# Fitting an antibody to a dockerin repeat protein

This site asks a binder to satisfy closely spaced charges of both signs while also covering nonpolar surface. The target, a bacterial dockerin type I repeat-containing protein, presents loops carrying E15, R16, I18, E57 and Q59, alongside helical residues such as K51, Y71, A72 and K75.

Target sequence: MLNEKLTGANIQYQERIIGDVNADGALTISDVVLLQKWLLAVPDTQLADWKAADFNEDQTLNGFDLCQMRYALLKQEENAKQ

Starting antibody Fv: VH: EVQLQQSGAELVKPGASVKLSCTASGFTYTNYYMHWVKQRPEQGLEWIGRIEMVLLSTKYDPKFQGKATITADTSSNTAYLQLSSLTSEDTAVYYCARGQEMQYWGQGTTLTVSS VL: DIVLTQSQKFMSTSVGDRVSVTCKASQNDLLYLAWYQQKPGQSPKALIYSISSRASGVPDRFTGSGSGTDFTLTISNVQSEDLAEYFCQQIFNGIGTFGGGTKLEIK

Predicted structure:
Amino acid sequence: MLNEKLTGANIQYQERIIGDVNADGALTISDVVLLQKWLLAVPDTQLADWKAADFNEDQTLNGFDLCQMRYALLKQEENAKQ
Amino acid sequence: EVQLQQSGAELVKPGASVKLSCTASGFTYTNYYMHWVKQRPEQGLEWIGRIEMVLLSTKYDPKFQGKATITADTSSNTAYLQLSSLTSEDTAVYYCARGQEMQYWGQGTTLTVSS
Amino acid sequence: DIVLTQSQKFMSTSVGDRVSVTCKASQNDLLYLAWYQQKPGQSPKALIYSISSRASGVPDRFTGSGSGTDFTLTISNVQSEDLAEYFCQQIFNGIGTFGGGTKLEIK
Repeated sequence: MLNEKLTGANIQYQERIIGDVNADGALTISDVVLLQKWLLAVPDTQLADWKAADFNEDQTLNGFDLCQMRYALLKQEENAKQ
Repeated sequence: EVQLQQSGAELVKPGASVKLSCTASGFTYTNYYMHWVKQRPEQGLEWIGRIEMVLLSTKYDPKFQGKATITADTSSNTAYLQLSSLTSEDTAVYYCARGQEMQYWGQGTTLTVSS
Repeated sequence: DIVLTQSQKFMSTSVGDRVSVTCKASQNDLLYLAWYQQKPGQSPKALIYSISSRASGVPDRFTGSGSGTDFTLTISNVQSEDLAEYFCQQIFNGIGTFGGGTKLEIK
């Protein structure tokens, strides 16, 4: 629903949405939860697009990226509420 | 589909400043990178810098530090490139490009710096 | 700073041929490496991102490959409309760099 052109497969979208690690077309709390699980090595956790969480583009995911993702989500929600 | 519309051609004098714009449309999400790229006549592409549209954080190629300033108005999906202290070396086509790995490109804005 | 070197400035080929455009990086294991096509008088167009992923609408005859410092854009079954300049580009620590470009001539 959020993006009818994206059917859940990341090979179909042309642009990586910043923070969208499950590649469902939007940055939401589910991406934050997914990245946190991945960083904690929770079993069976898969990132559809890990590059979406690489905020400083150093090719490594860590706590910095989680913090940046949370901040981006907050700013996105602040912009939407006005 | 994402479309990028850039501002019109500019003819300016040396020493002046100019502000170019790039407006994105045709999408439903709000957080993306907008890059600026310079191409001098019959030369290659030079990356200037980028801005993240929600957080407004910027990164620049060191050789454009002090020359270029990238800003944005998130509510209008518009990014800006300001170039200061213009010289003939700044005569070029300037492109905006959108996406982490520059998937969408604008039509280019020709800047001519001439006395 | 990371340097991308496209050692061949000009390449000549014929319709139906297979041609490879190379790009050598000054740093190992770059994962954000892309290829762009610029036809005469036009804006650049994305072909490949993240080394080997094709951008939407790009024909299957364009493939990207590489690892370490060596990256390749391969055009199989070259068509007359492939007359263009091809640029590699990388991003690391938020800083982008373009290669010098390779002009492909079709005879």

H: and L: mark heavy- and light-chain residues, and unprefixed residues belong to the target. Numbering is sequential along each chain. All structures and binding effects here come from computation, not measurement. Each variant is built on the best design so far, the incumbent, and compared with it.

## 1. L:S50->R and L:S56->M

Relative to the starting design, L:S50->R with L:S56->M makes a poorer predicted binder. The serine at L:50, in CDR-L2, rests against K51. Arginine gains a salt bridge to D49 but brings its positive charge close to R16, and H:Q100 loses its hydrogen bonds to R16 and E57. The methionine only grazes Y13. Repulsion and the disturbed polar network may outweigh the new ion pair.

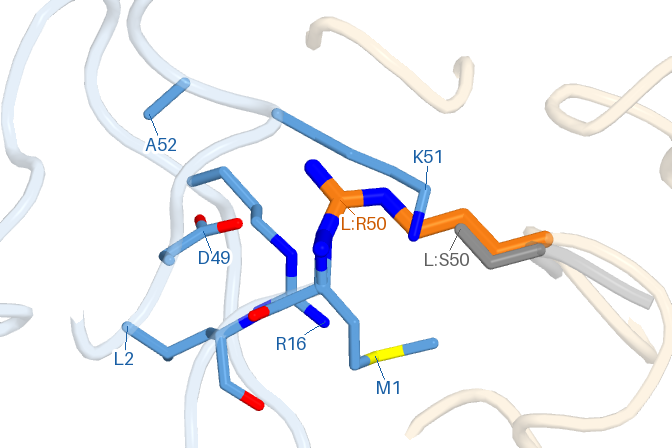
L:S50->R near R16, D49 and K51, with the old side chain gray, the new one orange and target residues blue. Throughout, dashed lines are the polar contacts of just the one model drawn; only those that persist from model to model count as bonds in the text.

## 2. H:V54->L

Incorporating H:V54->L is predicted to boost affinity. Valine at this CDR-H2 position touches only K75, whereas leucine, one carbon longer, also reaches A72 and Q76. Elsewhere, H:N31 trades packing against I18 for a hydrogen bond to its backbone. Better coverage of the helix is the likely benefit, and this variant becomes the incumbent.

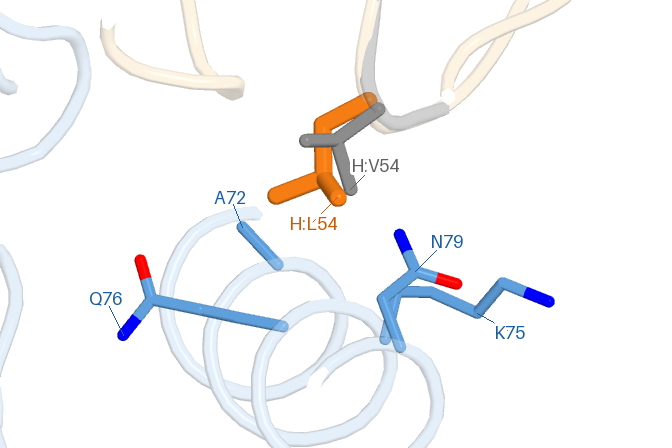
H:V54->L beside A72, K75 and Q76.

## 3. H:L55->Y and L:D29->G

With H:L55->Y and L:D29->G, the modelled interaction is undermined. Leucine in CDR-H2 lies against Y71, A72 and K75, but tyrosine lets go of K75, and the backbone pairing of H:N31 with I18 disappears. Glycine in CDR-L1 preserves the backbone hydrogen bond to Q59. The contacts suggest that the flat ring fits poorly, though glycine's flexibility could also cost something.

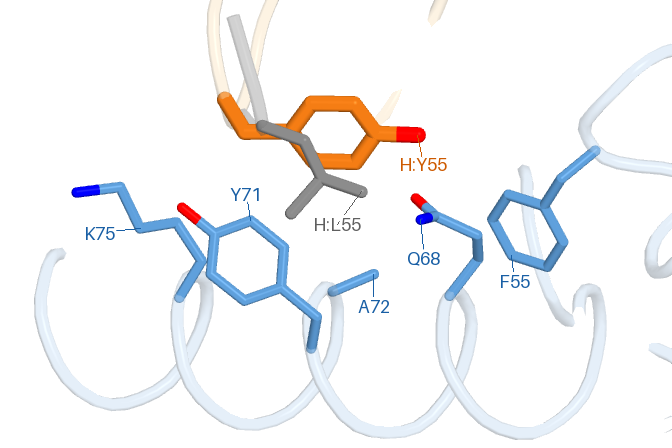
H:L55->Y beside Y71, A72 and K75.

## 4. L:F92->Y and L:N93->K

The predicted affinity conferred by L:F92->Y and L:N93->K roughly equals the incumbent's. In CDR-L3, tyrosine covers D58 and Q59 just as phenylalanine does. Lysine keeps the backbone hydrogen bond to E57 and adds contact with D58, without forming a salt bridge. Neither swap is retained.

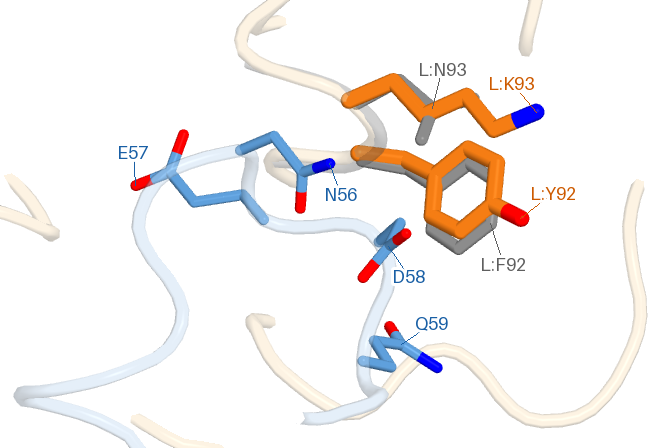
L:F92->Y and L:N93->K along E57, D58 and Q59.

## 5. H:R98->G

Relative to the incumbent, H:R98->G makes a poorer predicted binder. This CDR-H3 arginine lies against E15 and forms a salt bridge with it, and glycine can do neither. H:N31 also loses its hydrogen bonds to the I18 backbone. As a lone swap, this is good evidence for the arginine, although added loop flexibility may contribute to the loss.

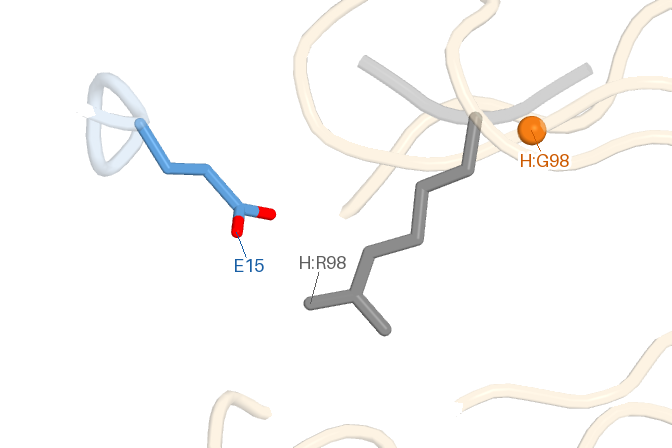
H:R98->G beside E15.

## 6. H:Y29->M, H:L54->W and L:F92->K

Incorporating H:Y29->M, H:L54->W and L:F92->K is expected to reduce affinity. Methionine preserves the CDR-H1 contact with I17. Tryptophan keeps A72 and K75 but leaves Q76 for I18 and F55, while H:N31 and H:E52 lose their hold on I18. Lysine keeps Q59 but gives up D58, despite their opposite charges. Crowding by the indole and loss of the light-chain ring are both plausible causes.

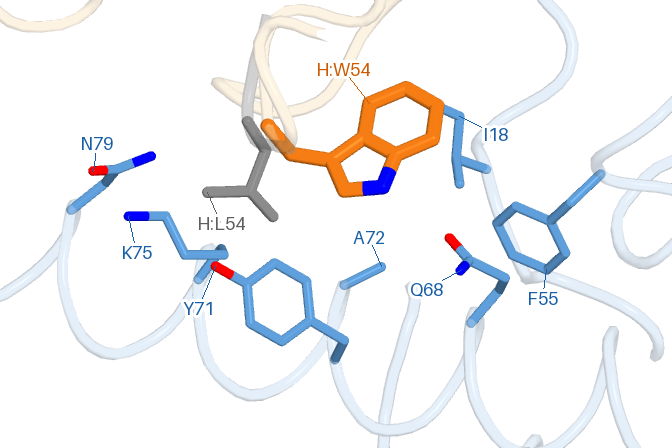
H:L54->W among I18, F55, A72 and K75.

## 7. L:D29->N

With L:D29->N, the modelled interaction is essentially undisturbed. Both residues bond to Q59 through their own backbone, so the negative charge appears dispensable. The incumbent keeps its aspartate.

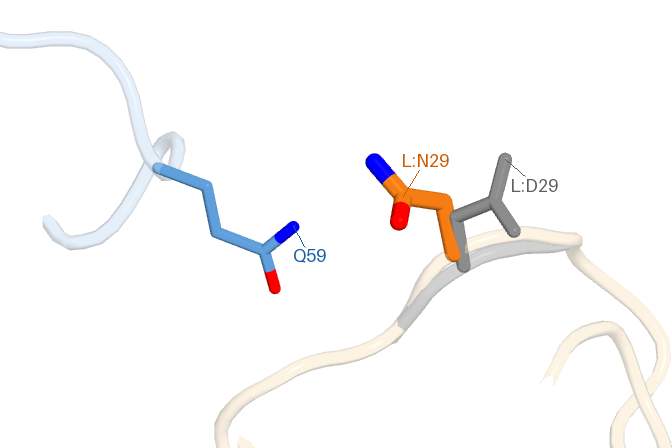
L:D29->N beside Q59.

## 8. H:L55->Y and H:G99->K

The predicted affinity conferred by H:L55->Y and H:G99->K trails the incumbent's by a wide margin. Lysine presses against E15, which the CDR-H3 glycine only brushes, but forms no salt bridge. The pose shifts: tyrosine leaves Y71, A72 and K75 for Q68, and H:N31 and H:Y33 lose I18. The loop may lack room for lysine, compounding the suspected misfit of tyrosine in variant 3.

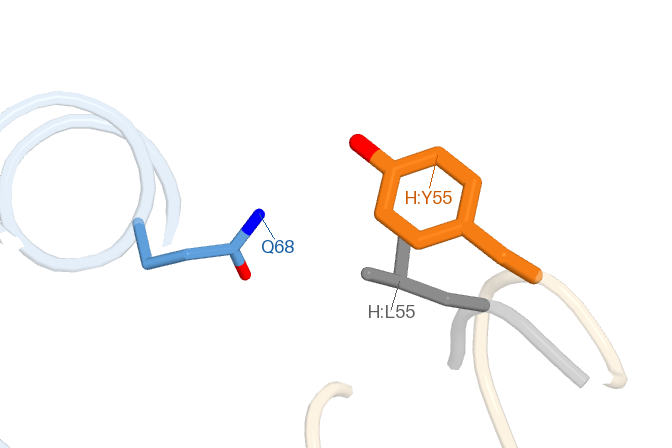
H:L55->Y near Q68, with the old binder laid onto the new pose.

## 9. H:L54->K, L:L30->S and L:S50->R

Relative to the incumbent, H:L54->K, L:L30->S and L:S50->R make a far poorer predicted binder. No reliable pose emerges, so the new contacts are unknown. In the earlier geometry, lysine would replace a nonpolar contact with a positive charge near K75, and arginine would again approach R16 and K51. The leucine at L:30 only skims Q59. Charge repulsion is a reasonable but unconfirmed explanation.

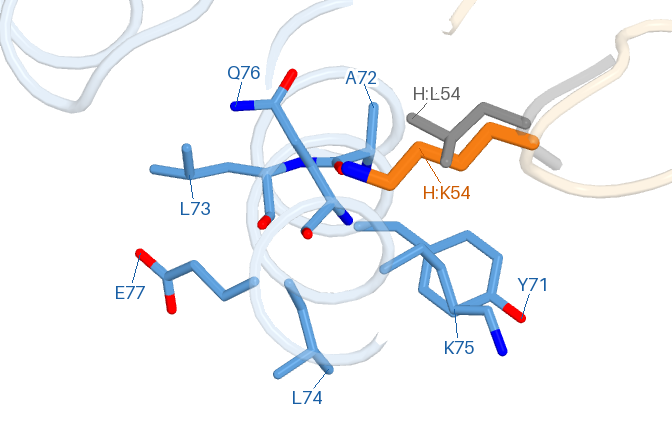
H:L54->K near A72, K75 and Q76, with the variant laid onto the earlier design's pose.

## 10. L:L31->R, L:Y32->W and L:I91->L

Incorporating L:L31->R, L:Y32->W and L:I91->L is predicted to reduce affinity. In CDR-L1, arginine abandons the leucine's packing on W50 and backbone bond to Q59, bonding instead to the backbone of N3. Tyrosine nestles among K51, D54, E57 and Q59 and hydrogen-bonds to D54, whereas tryptophan, lacking the hydroxyl, retains only K51. L:91 still touches E57. The CDR-L1 losses probably outweigh a new salt bridge between H:E101 and K51.

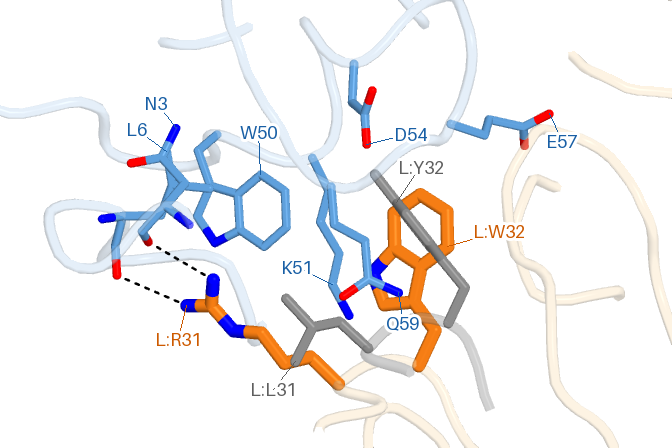
L:L31->R and L:Y32->W near N3, W50, K51, D54 and Q59.

## 11. H:Y29->F, L:S53->L and L:F92->W

With H:Y29->F, L:S53->L and L:F92->W, the modelled interaction is reinforced. Leucine in CDR-L2 reaches the ring of Y13, where serine has no lasting contact. Tryptophan offers D58 and Q59 a broader aromatic face. Phenylalanine releases I17, but H:N31 and H:Y32 take it up, with H:Y32 also meeting E15. Added nonpolar burial may explain the gain, though no single swap can be credited. All three enter the new incumbent.

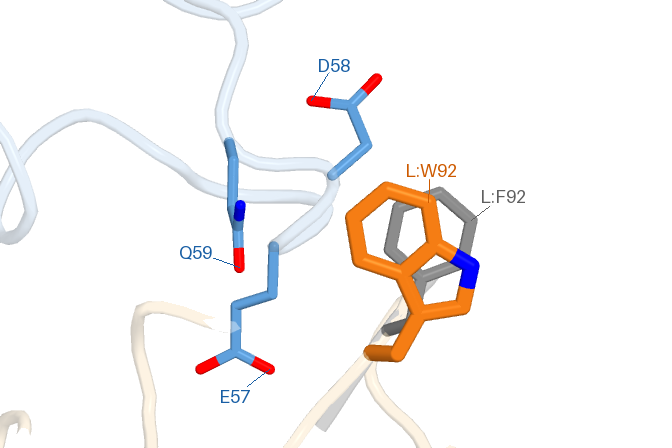
L:F92->W beside E57, D58 and Q59.

## 12. H:R98->L, L:D29->N and L:Y49->K

The predicted affinity conferred by H:R98->L, L:D29->N and L:Y49->K trails the incumbent's. Leucine forfeits the E15 salt bridge, and H:Q100 loses its bond to the K51 backbone. Asparagine keeps the Q59 bond, while lysine at framework position L:49 lies against Y13, which tyrosine only grazes. Given variants 5 and 7, losing the arginine is the leading suspect.

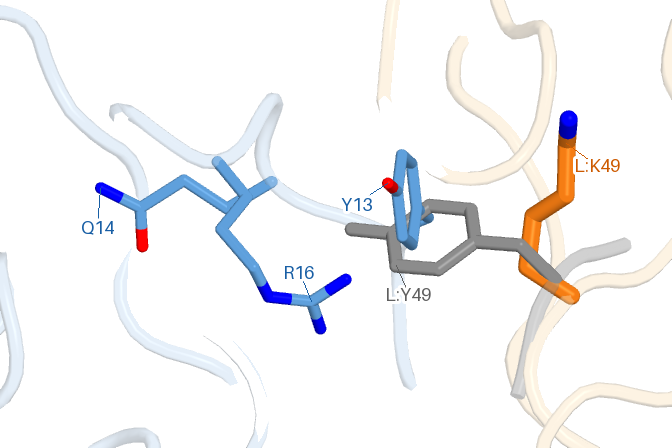
L:Y49->K near Y13, Q14 and R16.

## 13. H:E52->D and L:Y49->L

Relative to the incumbent, H:E52->D with L:Y49->L makes a better predicted binder. Glutamate in CDR-H2 contacts I18 and F55, while the shorter aspartate hardly reaches I18. Leucine settles against Y13, and H:E101 gains a hydrogen bond to that tyrosine. Withdrawing a carboxylate from nonpolar surface could help, as could the closer fit around Y13. Both swaps carry forward.

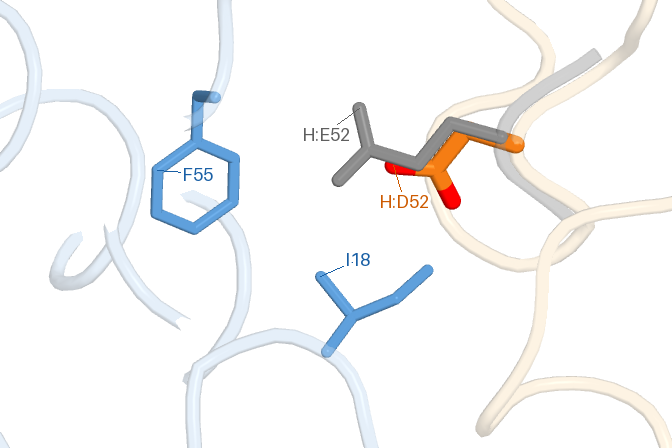
H:E52->D beside I18 and F55.

## 14. H:Y32->L, L:D29->R and L:G94->D

Incorporating H:Y32->L, L:D29->R and L:G94->D is expected to reduce affinity sharply. Leucine loses the CDR-H1 tyrosine's contacts with E15 and I17, and arginine loses the backbone bond to Q59. In CDR-L3, aspartate still touches N56 but gives up glycine's backbone pairing with it and puts a negative charge near E57. The salt bridge from H:R50 to E57 also breaks. The damage is too widespread to assign to one swap.

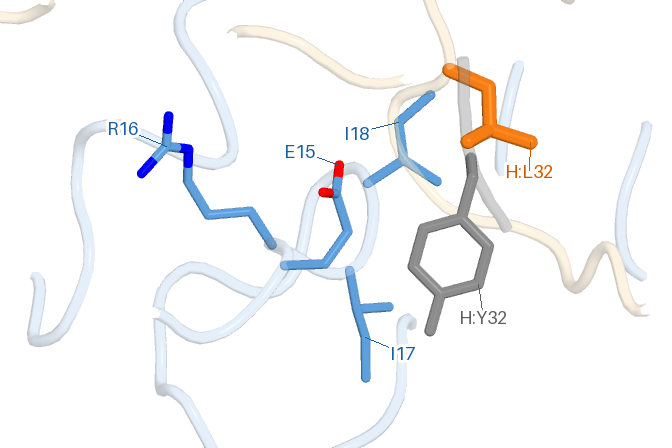
H:Y32->L near E15, I17 and I18.

## 15. H:Q103->R

With H:Q103->R, the modelled interaction is largely undisturbed. Glutamine in CDR-H3 rests on Y13, and arginine moves to E15 without forming a salt bridge. One contact seems simply to replace another, and the incumbent stands.

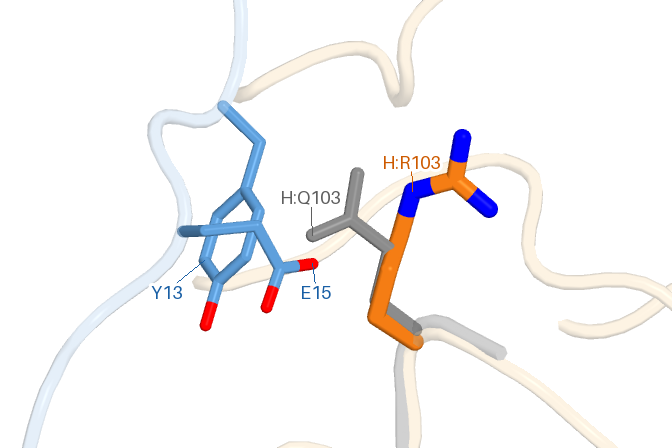
H:Q103->R near Y13 and E15.

## What this target wants from a binder

The best design is variant 13, carrying H:Y29->F, H:E52->D, H:V54->L, L:Y49->L, L:S53->L and L:F92->W. It is predicted to bind far better than the starting design, with a confidently modelled interface.

Final antibody Fv: VH: EVQLQQSGAELVKPGASVKLSCTASGFTFTNYYMHWVKQRPEQGLEWIGRIDMLLLSTKYDPKFQGKATITADTSSNTAYLQLSSLTSEDTAVYYCARGQEMQYWGQGTTLTVSS VL: DIVLTQSQKFMSTSVGDRVSVTCKASQNDLLYLAWYQQKPGQSPKALILSISLRASGVPDRFTGSGSGTDFTLTISNVQSEDLAEYFCQQIWNGIGTFGGGTKLEIK

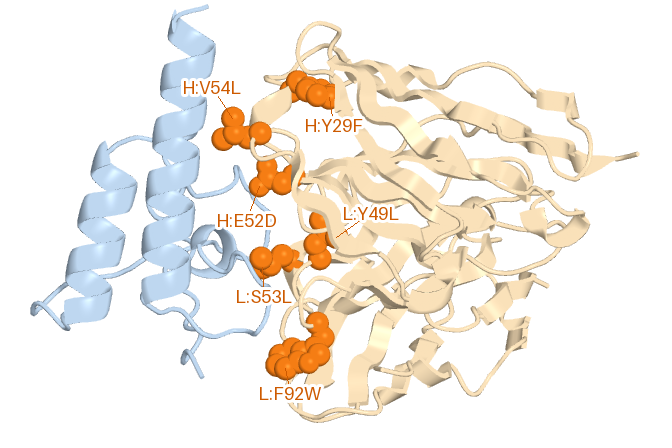
The final complex, with the target pale blue, the binder pale orange and side chains that differ from the start as orange spheres.

The predictions favor a matched polar core: H:R98 paired with E15, H:R50 with E57 and H:E101 with R16, while H:Q100 hydrogen-bonds to R16, E57 and the K51 backbone. L:Y32 supplies a hydroxyl to D54, and the backbones of L:29, L:93 and L:G94 hold the loop from N56 to Q59.

Around that core, they favor leucines at H:54 and H:55 against the helix bearing A72 and K75, at L:31 against W50, and at L:49 and L:53 against Y13. Aromatic rings suit H:32, over E15 and I17, and L:92, over D58 and Q59. The short aspartate at H:52 accompanies a gain. Single swaps support H:L54 and H:R98 most directly, and the other preferences rest on contacts or combined swaps.

The predictions argue against removing H:R98 and, less directly, against bulky rings at H:54 or H:55, replacing the glycines at H:99 or L:94, and placing like charges near R16, K75 or E57. An added opposite charge is no guarantee of a gain, since several such side chains reach an acidic residue without forming a salt bridge.